Fitting a helical minibinder to an Erwinia type III secretion protein

The surface this binder covers is formed by two helical stretches of a type III secretion system protein from Erwinia tracheiphila. It combines aromatic and aliphatic side chains with many lysines and arginines.

Target sequence: MNAWRDVGRFISTLERKQRLLQNNIHKTKRKIDHIGSIITQQYEEFAGINQEIKRLTPSGVVNRHDLYQGIRRQGALLTHQQVIIQKITQLKQDQRVQEKKMQQYRVEMNLLDKRHHKMSDYLQKAYRLYLKQRANRIENDIQEMAVYVNKDY

Starting binder sequence: STNYEGMTRKERIDVRALEILEIKFQDLKIAKKLIKENPGKKDEILDAVLTRLLDLIDEWKAM

Predicted starting complex, target first:
């Protein structure tokens, strides 16, 4: 009876490992989502700069001074867009690293789930066999006692 | 530790399951002593016992 209390340690150890891994999965998912939101913000800023460049495009006759000022400002905005693209590229690379880590955690969780299932199936069968063996032993002891008691001298 | 002579396949599988359980009861008894002597190694000791049990279960399922 007390020995079966100790058997629960096998299940508890696997379940603790599953909980720790689930926490890592949750943390990594939050990192992926956070990077995704930053990437979205960068695309929105990029699109806003496109509208500003369009607004600065001359639609009629302009003097030389106004033309050069418009070209200079558009050049600065295009340079800013190049910086945004470099940042998005780095953020996507960082996100891919986290996605690879997530895949590794999911593979590990699948293995732990299979081990938990194997352990539970084995222990369920072993417990049934133990109870059956114990019941048979008790029945045999009762029959031996009955034979002894029924002998008269 | 066992003579399977004269047993059916089902009987051999059932006997092995009970042998594995007895081995692991002895392993847990030893582990409790080792944890008492080395409290900082509790997780390592329990993990070793668990790993051995899972190996025995894999062999048992292959019977």
């Amino acid at each position: 009876m007390n020995a079966w209390r100790d058997v629960g340690r096998f299940i508890s150890t696997l379940e603790r490992k599953q909980r720790l891994l689930q926490n890592n999965i949750h943390k990594t998912k939050r990192k992926i989502d956070h990077i995704g939101s930053i990437i979205t913000q960068q695309y929105e800023e990029f699109a806003g700069i496109n509208q500003e460049i369009k607004r600065l495009t001359p639609s009629g006759v302009v003097n030389r001074h106004d033309l050069y000022q418009g070209i200079r400002r558009q050049g600065a905005l295009l340079t800013h867009q190049q910086v945004i693209i470099q940042k998005i590229t780095q953020l996507k690379q960082d996100q891919r690293v986290q996605e690879k880590k997530m895949q590794q955690y999911r593979v590990e969780m699948n293995l732990l789930d299979k081990r938990h299932h194997k352990m539970s199936d084995y222990l369920q069968k072993a417990y049934r066999l133990y109870l059956k063996q114990r019941a048979n032993r008790i029945e045999n002891d009762i029959q031996e006692m009955a034979v002894y008691v029924n002998k008269d001298y | 530790s066992t003579n399977y002579e004269g047993m059916t396949r089902k009987e051999r599988i059932d006997v092995r399951a009970l042998e594995i359980l007895e081995i692991k009861f002895q392993d847990l008894k030893i582990a409790k002593k080792l944890i008492k002597e080395n409290p900082g190694k509790k997780d390592e000791i329990l993990d070793a016992v668990l790993t051995r049990l899972l190996d025995l279960i894999d062999e048992w399922k292959a019977m």

One stretch of the target contributes W4, V7 and F10, the other R115, K118, M119, Y122 and L129. The 63-residue binder meets them with two helices. Every structure and effect on binding below comes from modeling, and none has been tested experimentally. Each variant is made from, and compared with, the best design so far, the incumbent. Mutations always refer to the binder.

What does L54→F, an aromatic replacement in the second helix, do?

Result: It is predicted to be highly deleterious. L54 rests against the target's R115 and M119, whereas the variant has no reliable placement. A rigid ring may fit there less well than leucine.

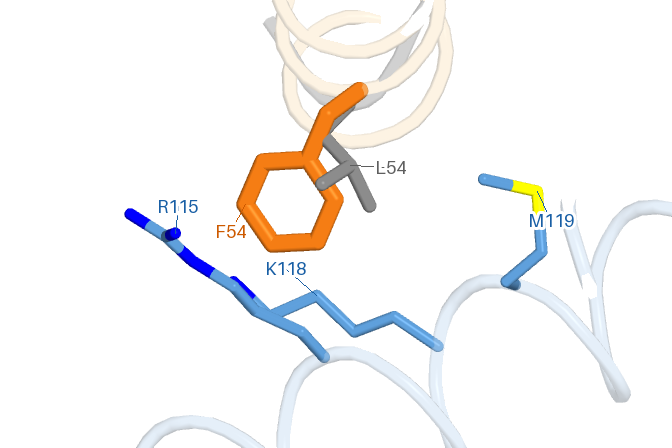
L54→F, laid onto the incumbent's pose, near target R115, K118 and M119, with the old side chain gray, the new one orange and target residues blue. Here and below, any dashes link polar atoms that lie close in one sampled model; the text goes by what most predictions agree on, which may be fewer bonds.

How about L54→Y + I57→V, one larger side chain and one smaller?

Result: The pair badly underperforms in silico. Binder I57 normally touches the target's K118, M119 and Y122, and valine has less reach. Tyrosine again puts a ring at 54, but with the binding mode uncertain, neither mutation can be singled out.

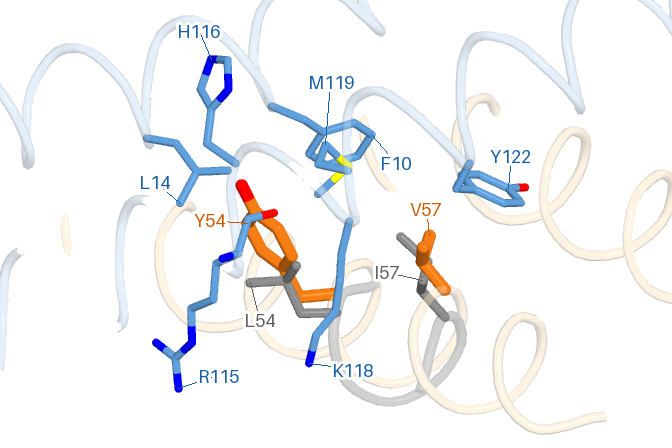
L54→Y + I57→V, laid onto the incumbent's pose, near target R115, K118, M119 and Y122.

What follows from L50→W + K61→D?

Result: Binding is predicted to weaken sharply. Binder L50 nestles against the target's F10, T13 and L14, while K61 only grazes K118 and D121. The model cannot place this variant with confidence. Tryptophan may be too bulky, though the charge reversal could also contribute.

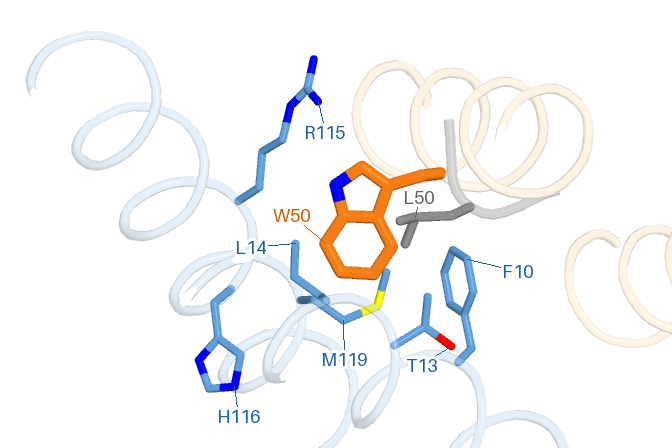
L50→W beside target F10, T13, L14 and M119.

Turning to the first helix, how does I13→V + L21→T fare?

Result: It is predicted to be very harmful. Binder I13 hardly reaches the target's K125, but L21 lies against W4 and forms a backbone hydrogen bond with Y122. No convincing complex emerges, perhaps because short, polar threonine covers an aromatic surface poorly.

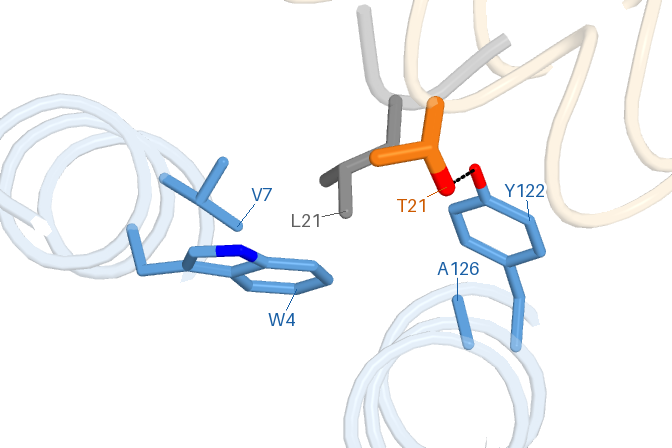
L21→T among target W4, V7, Y122 and A126.

What happens with K24→R, which keeps the positive charge?

Result: This variant falls far short of the incumbent in silico. The binder's lysine lies against the target's F10, presumably through its hydrocarbon stem. Arginine leaves the docking unresolved, and its broad charged tip may be harder to accommodate beside that ring.

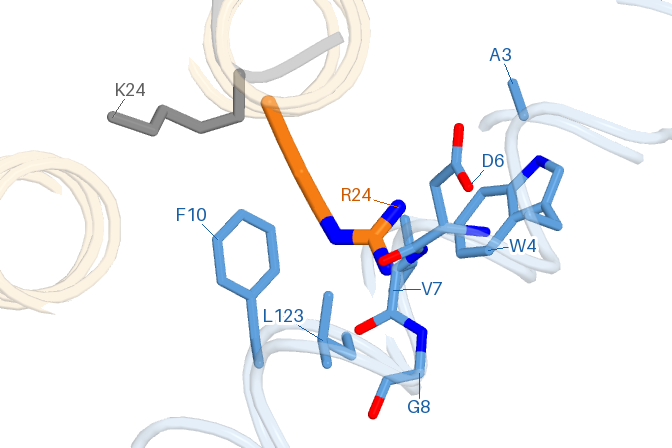
K24→R, laid onto the incumbent's pose, near target V7, F10 and L123.

What if two hydrophobic residues shrink, as in I20→V + F25→I?

Result: A large loss of binding is predicted. Binder I20 leans on the target's Y122, and F25 covers A3 and V7. The variant finds no dependable orientation. Smaller side chains plausibly leave gaps at either site or both.

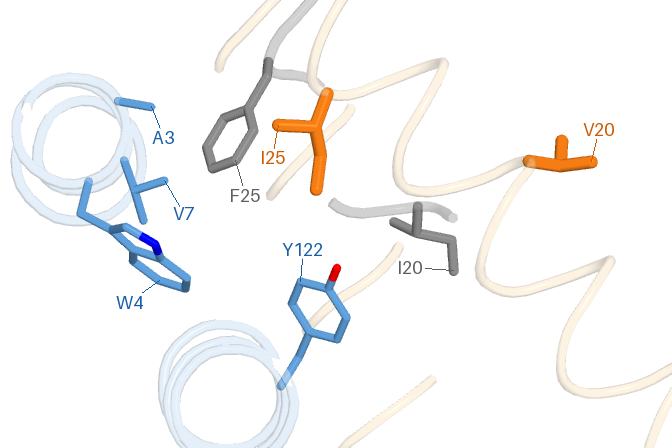
I20→V + F25→I, laid onto the incumbent's pose, near target A3, W4, V7 and Y122.

How does the second helix respond to K42→R + D58→Y?

Result: The combination is predicted to be strongly deleterious, and its position on the target is unclear. Binder K42 sits near the target's like-charged R9, a repulsion arginine would retain. Tyrosine cannot reproduce the salt bridge from D58 to the target's K118, which may explain part of the loss.

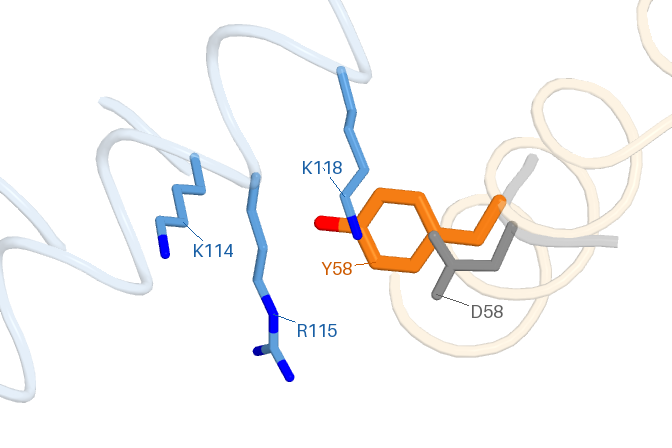
D58→Y, laid onto the incumbent's pose, near target K114, R115 and K118.

And D14→Y, an acid exchanged for an aromatic?

Result: It underperforms by a wide margin in silico. Binder D14 pairs with the target's K125 and touches L129. Tyrosine yields no trustworthy complex, so the lost charge or the added bulk may matter here.

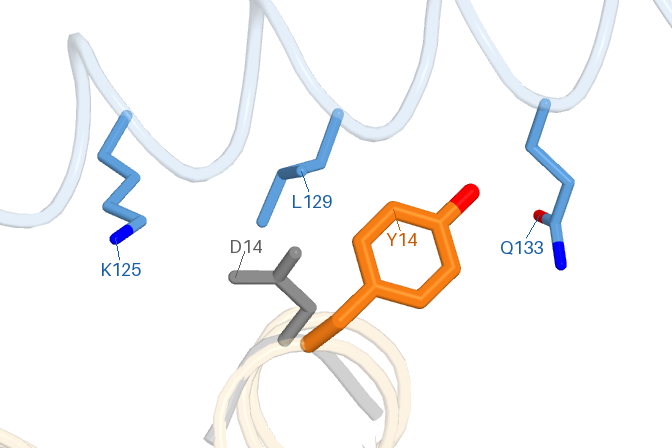
D14→Y, laid onto the incumbent's pose, near target K125, L129 and Q133.

What should we expect of L46→N + V49→M?

Result: Predicted binding is much weaker. Binder L46 just brushes the target's R9, and V49 sits against F10. Asparagine is polar and a poor helix former, while methionine needs more room than valine. Without a settled pose, either could be responsible.

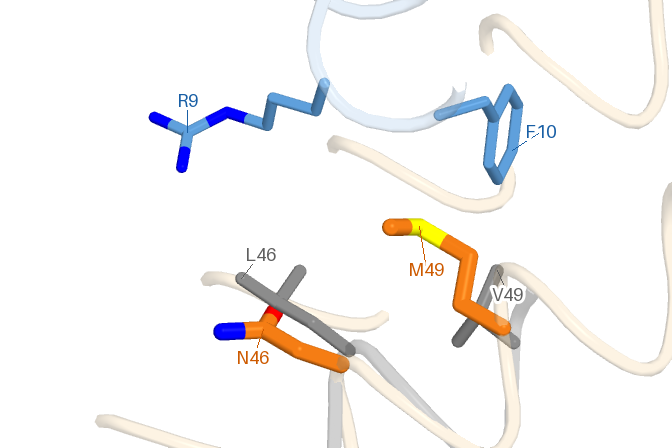
L46→N + V49→M, laid onto the incumbent's pose, near target R9 and F10.

Where does I20→G + L21→K lead?

Result: The effect is predicted to be severely harmful, with no well-defined docking. Glycine removes the side chain that meets the target's Y122 and tends to loosen helices. Lysine brings a charge to where leucine meets the target's W4. Both plausibly erode hydrophobic packing.

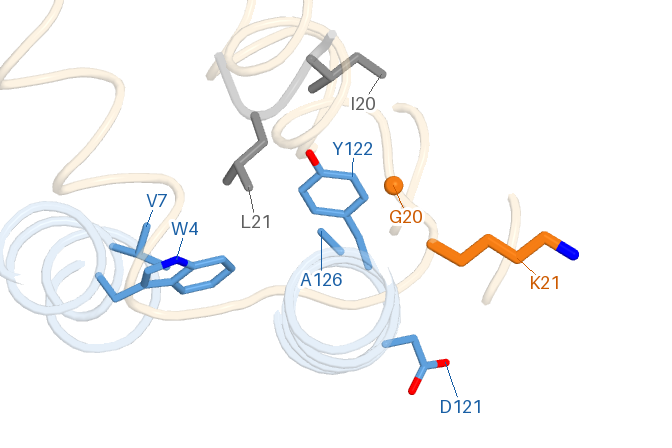
I20→G + L21→K, laid onto the incumbent's pose, near target W4, V7 and Y122.

What about L28→M, one hydrophobic residue for another?

Result: It is predicted to weaken binding greatly. Binder L28 contacts the target's D6 and F10, while the methionine variant cannot be positioned reliably. Leucine's branched shape may matter, but the contacts do not explain so large an effect.

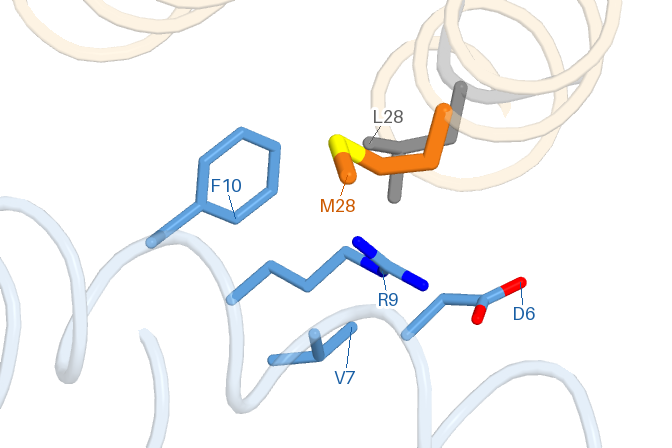
L28→M, laid onto the incumbent's pose, near target D6, V7, R9 and F10.

What comes of I13→R + L53→F, one mutation in each helix?

Result: The pair is predicted to be beneficial and becomes the incumbent. Binder L53 touches the target's F10 and M119, whereas F53 keeps M119 and trades F10 for Y122 and L123. Binder R13 makes no lasting contact, so the ring filling a hydrophobic patch is the likelier cause, though it is not tested alone.

The rest of the interface adjusts. Binder L28, L46 and L54 gain contacts with the target's V7, F10 and K118, respectively. Binder L50 leaves the target's L14, and the salt bridges from binder D43 and D47 to R16 and K17 disappear. Better packing apparently can outweigh those charge pairs.

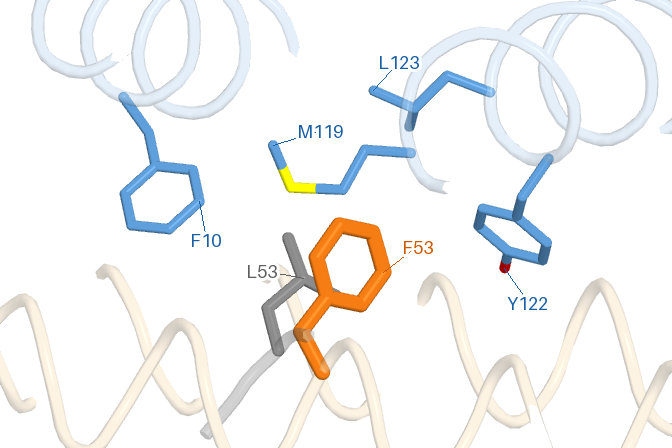
L53→F among target F10, M119, Y122 and L123.

With I13→R + L53→F in place, what does K24→F do?

Result: It is predicted to strengthen binding, and the new incumbent carries it too. Where lysine touches only the target's F10, phenylalanine also reaches V7 and L123, spanning both target stretches. An uncharged ring seems to suit this hydrophobic spot, consistent with arginine's poor showing in the starting design.

Elsewhere, binder A17 settles against the target's Y122, and L50 against L14 and R115, while binder L21 loses its backbone hydrogen bond to Y122.

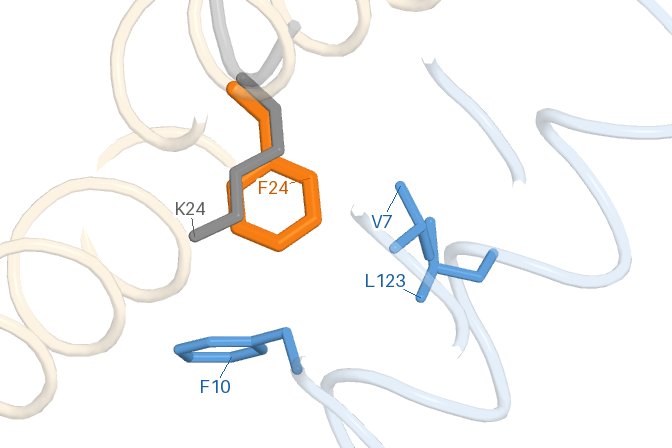
K24→F beside target V7, F10 and L123.

On this background, how does L46→K + L54→F perform?

Result: It underperforms heavily in silico. Binder K46 keeps leucine's contact with the target's F10 and adds a hydrogen bond to T13. F54 touches the same R115, K118 and M119 as L54.

The losses lie elsewhere: binder A17 no longer packs against the target's Y122, nor L50 against L14. Binder D47 switches its salt bridge from R115 to K17, and binder L21 regains its hydrogen bond to Y122. The ring at 54 may nudge the binder out of its best fit, in keeping with earlier variants, though the lysine could share the blame.

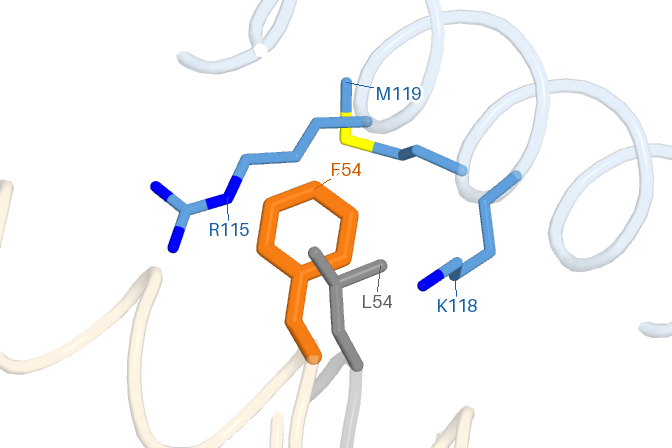
L54→F beside target R115, K118 and M119.

What is the effect of K10→R + D14→E, both of which conserve charge?

Result: They are predicted to be markedly deleterious. Neither lysine nor arginine at binder position 10 holds a steady target contact, and E14 touches the target's L129 just as D14 does. The contacts leave this outcome unexplained.

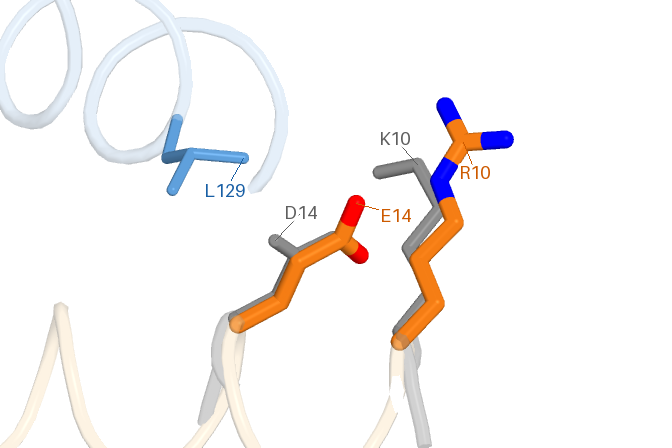
K10→R + D14→E, with target L129.

What does L46→M do?

Result: It is predicted to be about neutral, so the incumbent stays. Methionine preserves leucine's contact with the target's F10 and extends to T13. This position seems to accept another hydrophobic chain, but the extra contact brings no clear gain.

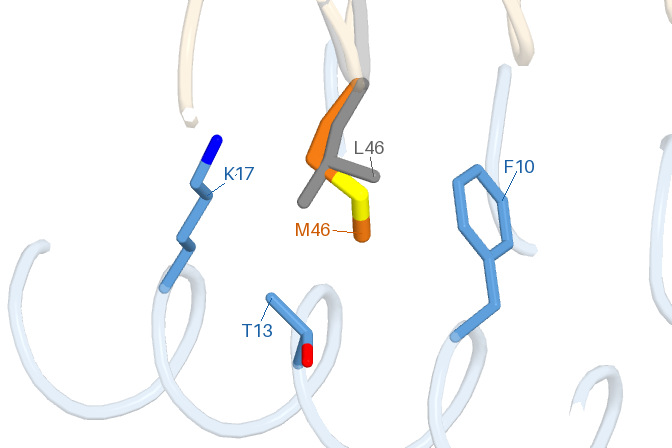
L46→M near target F10, T13 and K17.

The best design overall carries I13→R + K24→F + L53→F. It far outperforms the start in silico, and its interface is predicted with confidence.

Final binder sequence: STNYEGMTRKERRDVRALEILEIFFQDLKIAKKLIKENPGKKDEILDAVLTRFLDLIDEWKAM

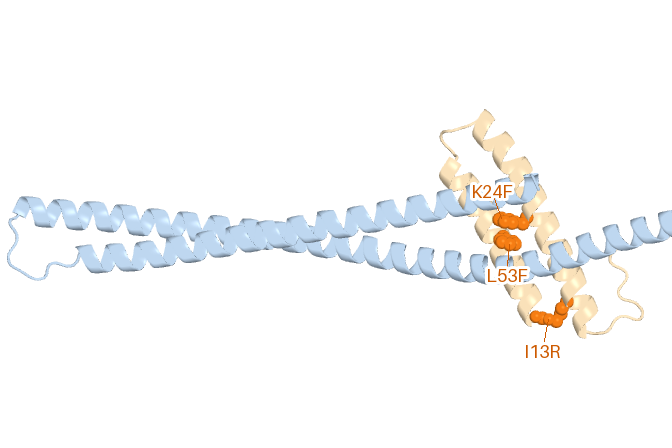
The whole final complex, with the target pale blue, the binder pale orange and side chains that differ from the start as orange spheres.

What, then, does this target want? The predictions favor a hydrophobic center that joins its two stretches. Phenylalanine at binder position 24 covers the target's V7, F10 and L123, and another at 53 covers M119, Y122 and L123. Around them, the modeled interface rests on binder leucines 18, 21, 28, 50 and 54, isoleucines 20 and 57, and the rings of F25 and W60. Position 46 takes leucine or methionine. At the margins, binder D47, D58 and K32 complement the target's R115, K118 and D6.

The predictions argue against aromatics at binder position 54, arginine at 24, methionine at 28 and replacing D14. They also disfavor smaller or polar residues at 20, 21, 25 and 57, and tryptophan at 50. Apart from L54→F, K24→R, L28→M and D14→Y, these warnings come from paired mutations and are less certain. Overall, the models favor adding rings where they meet more hydrophobic target surface, while keeping the aliphatic packing around them.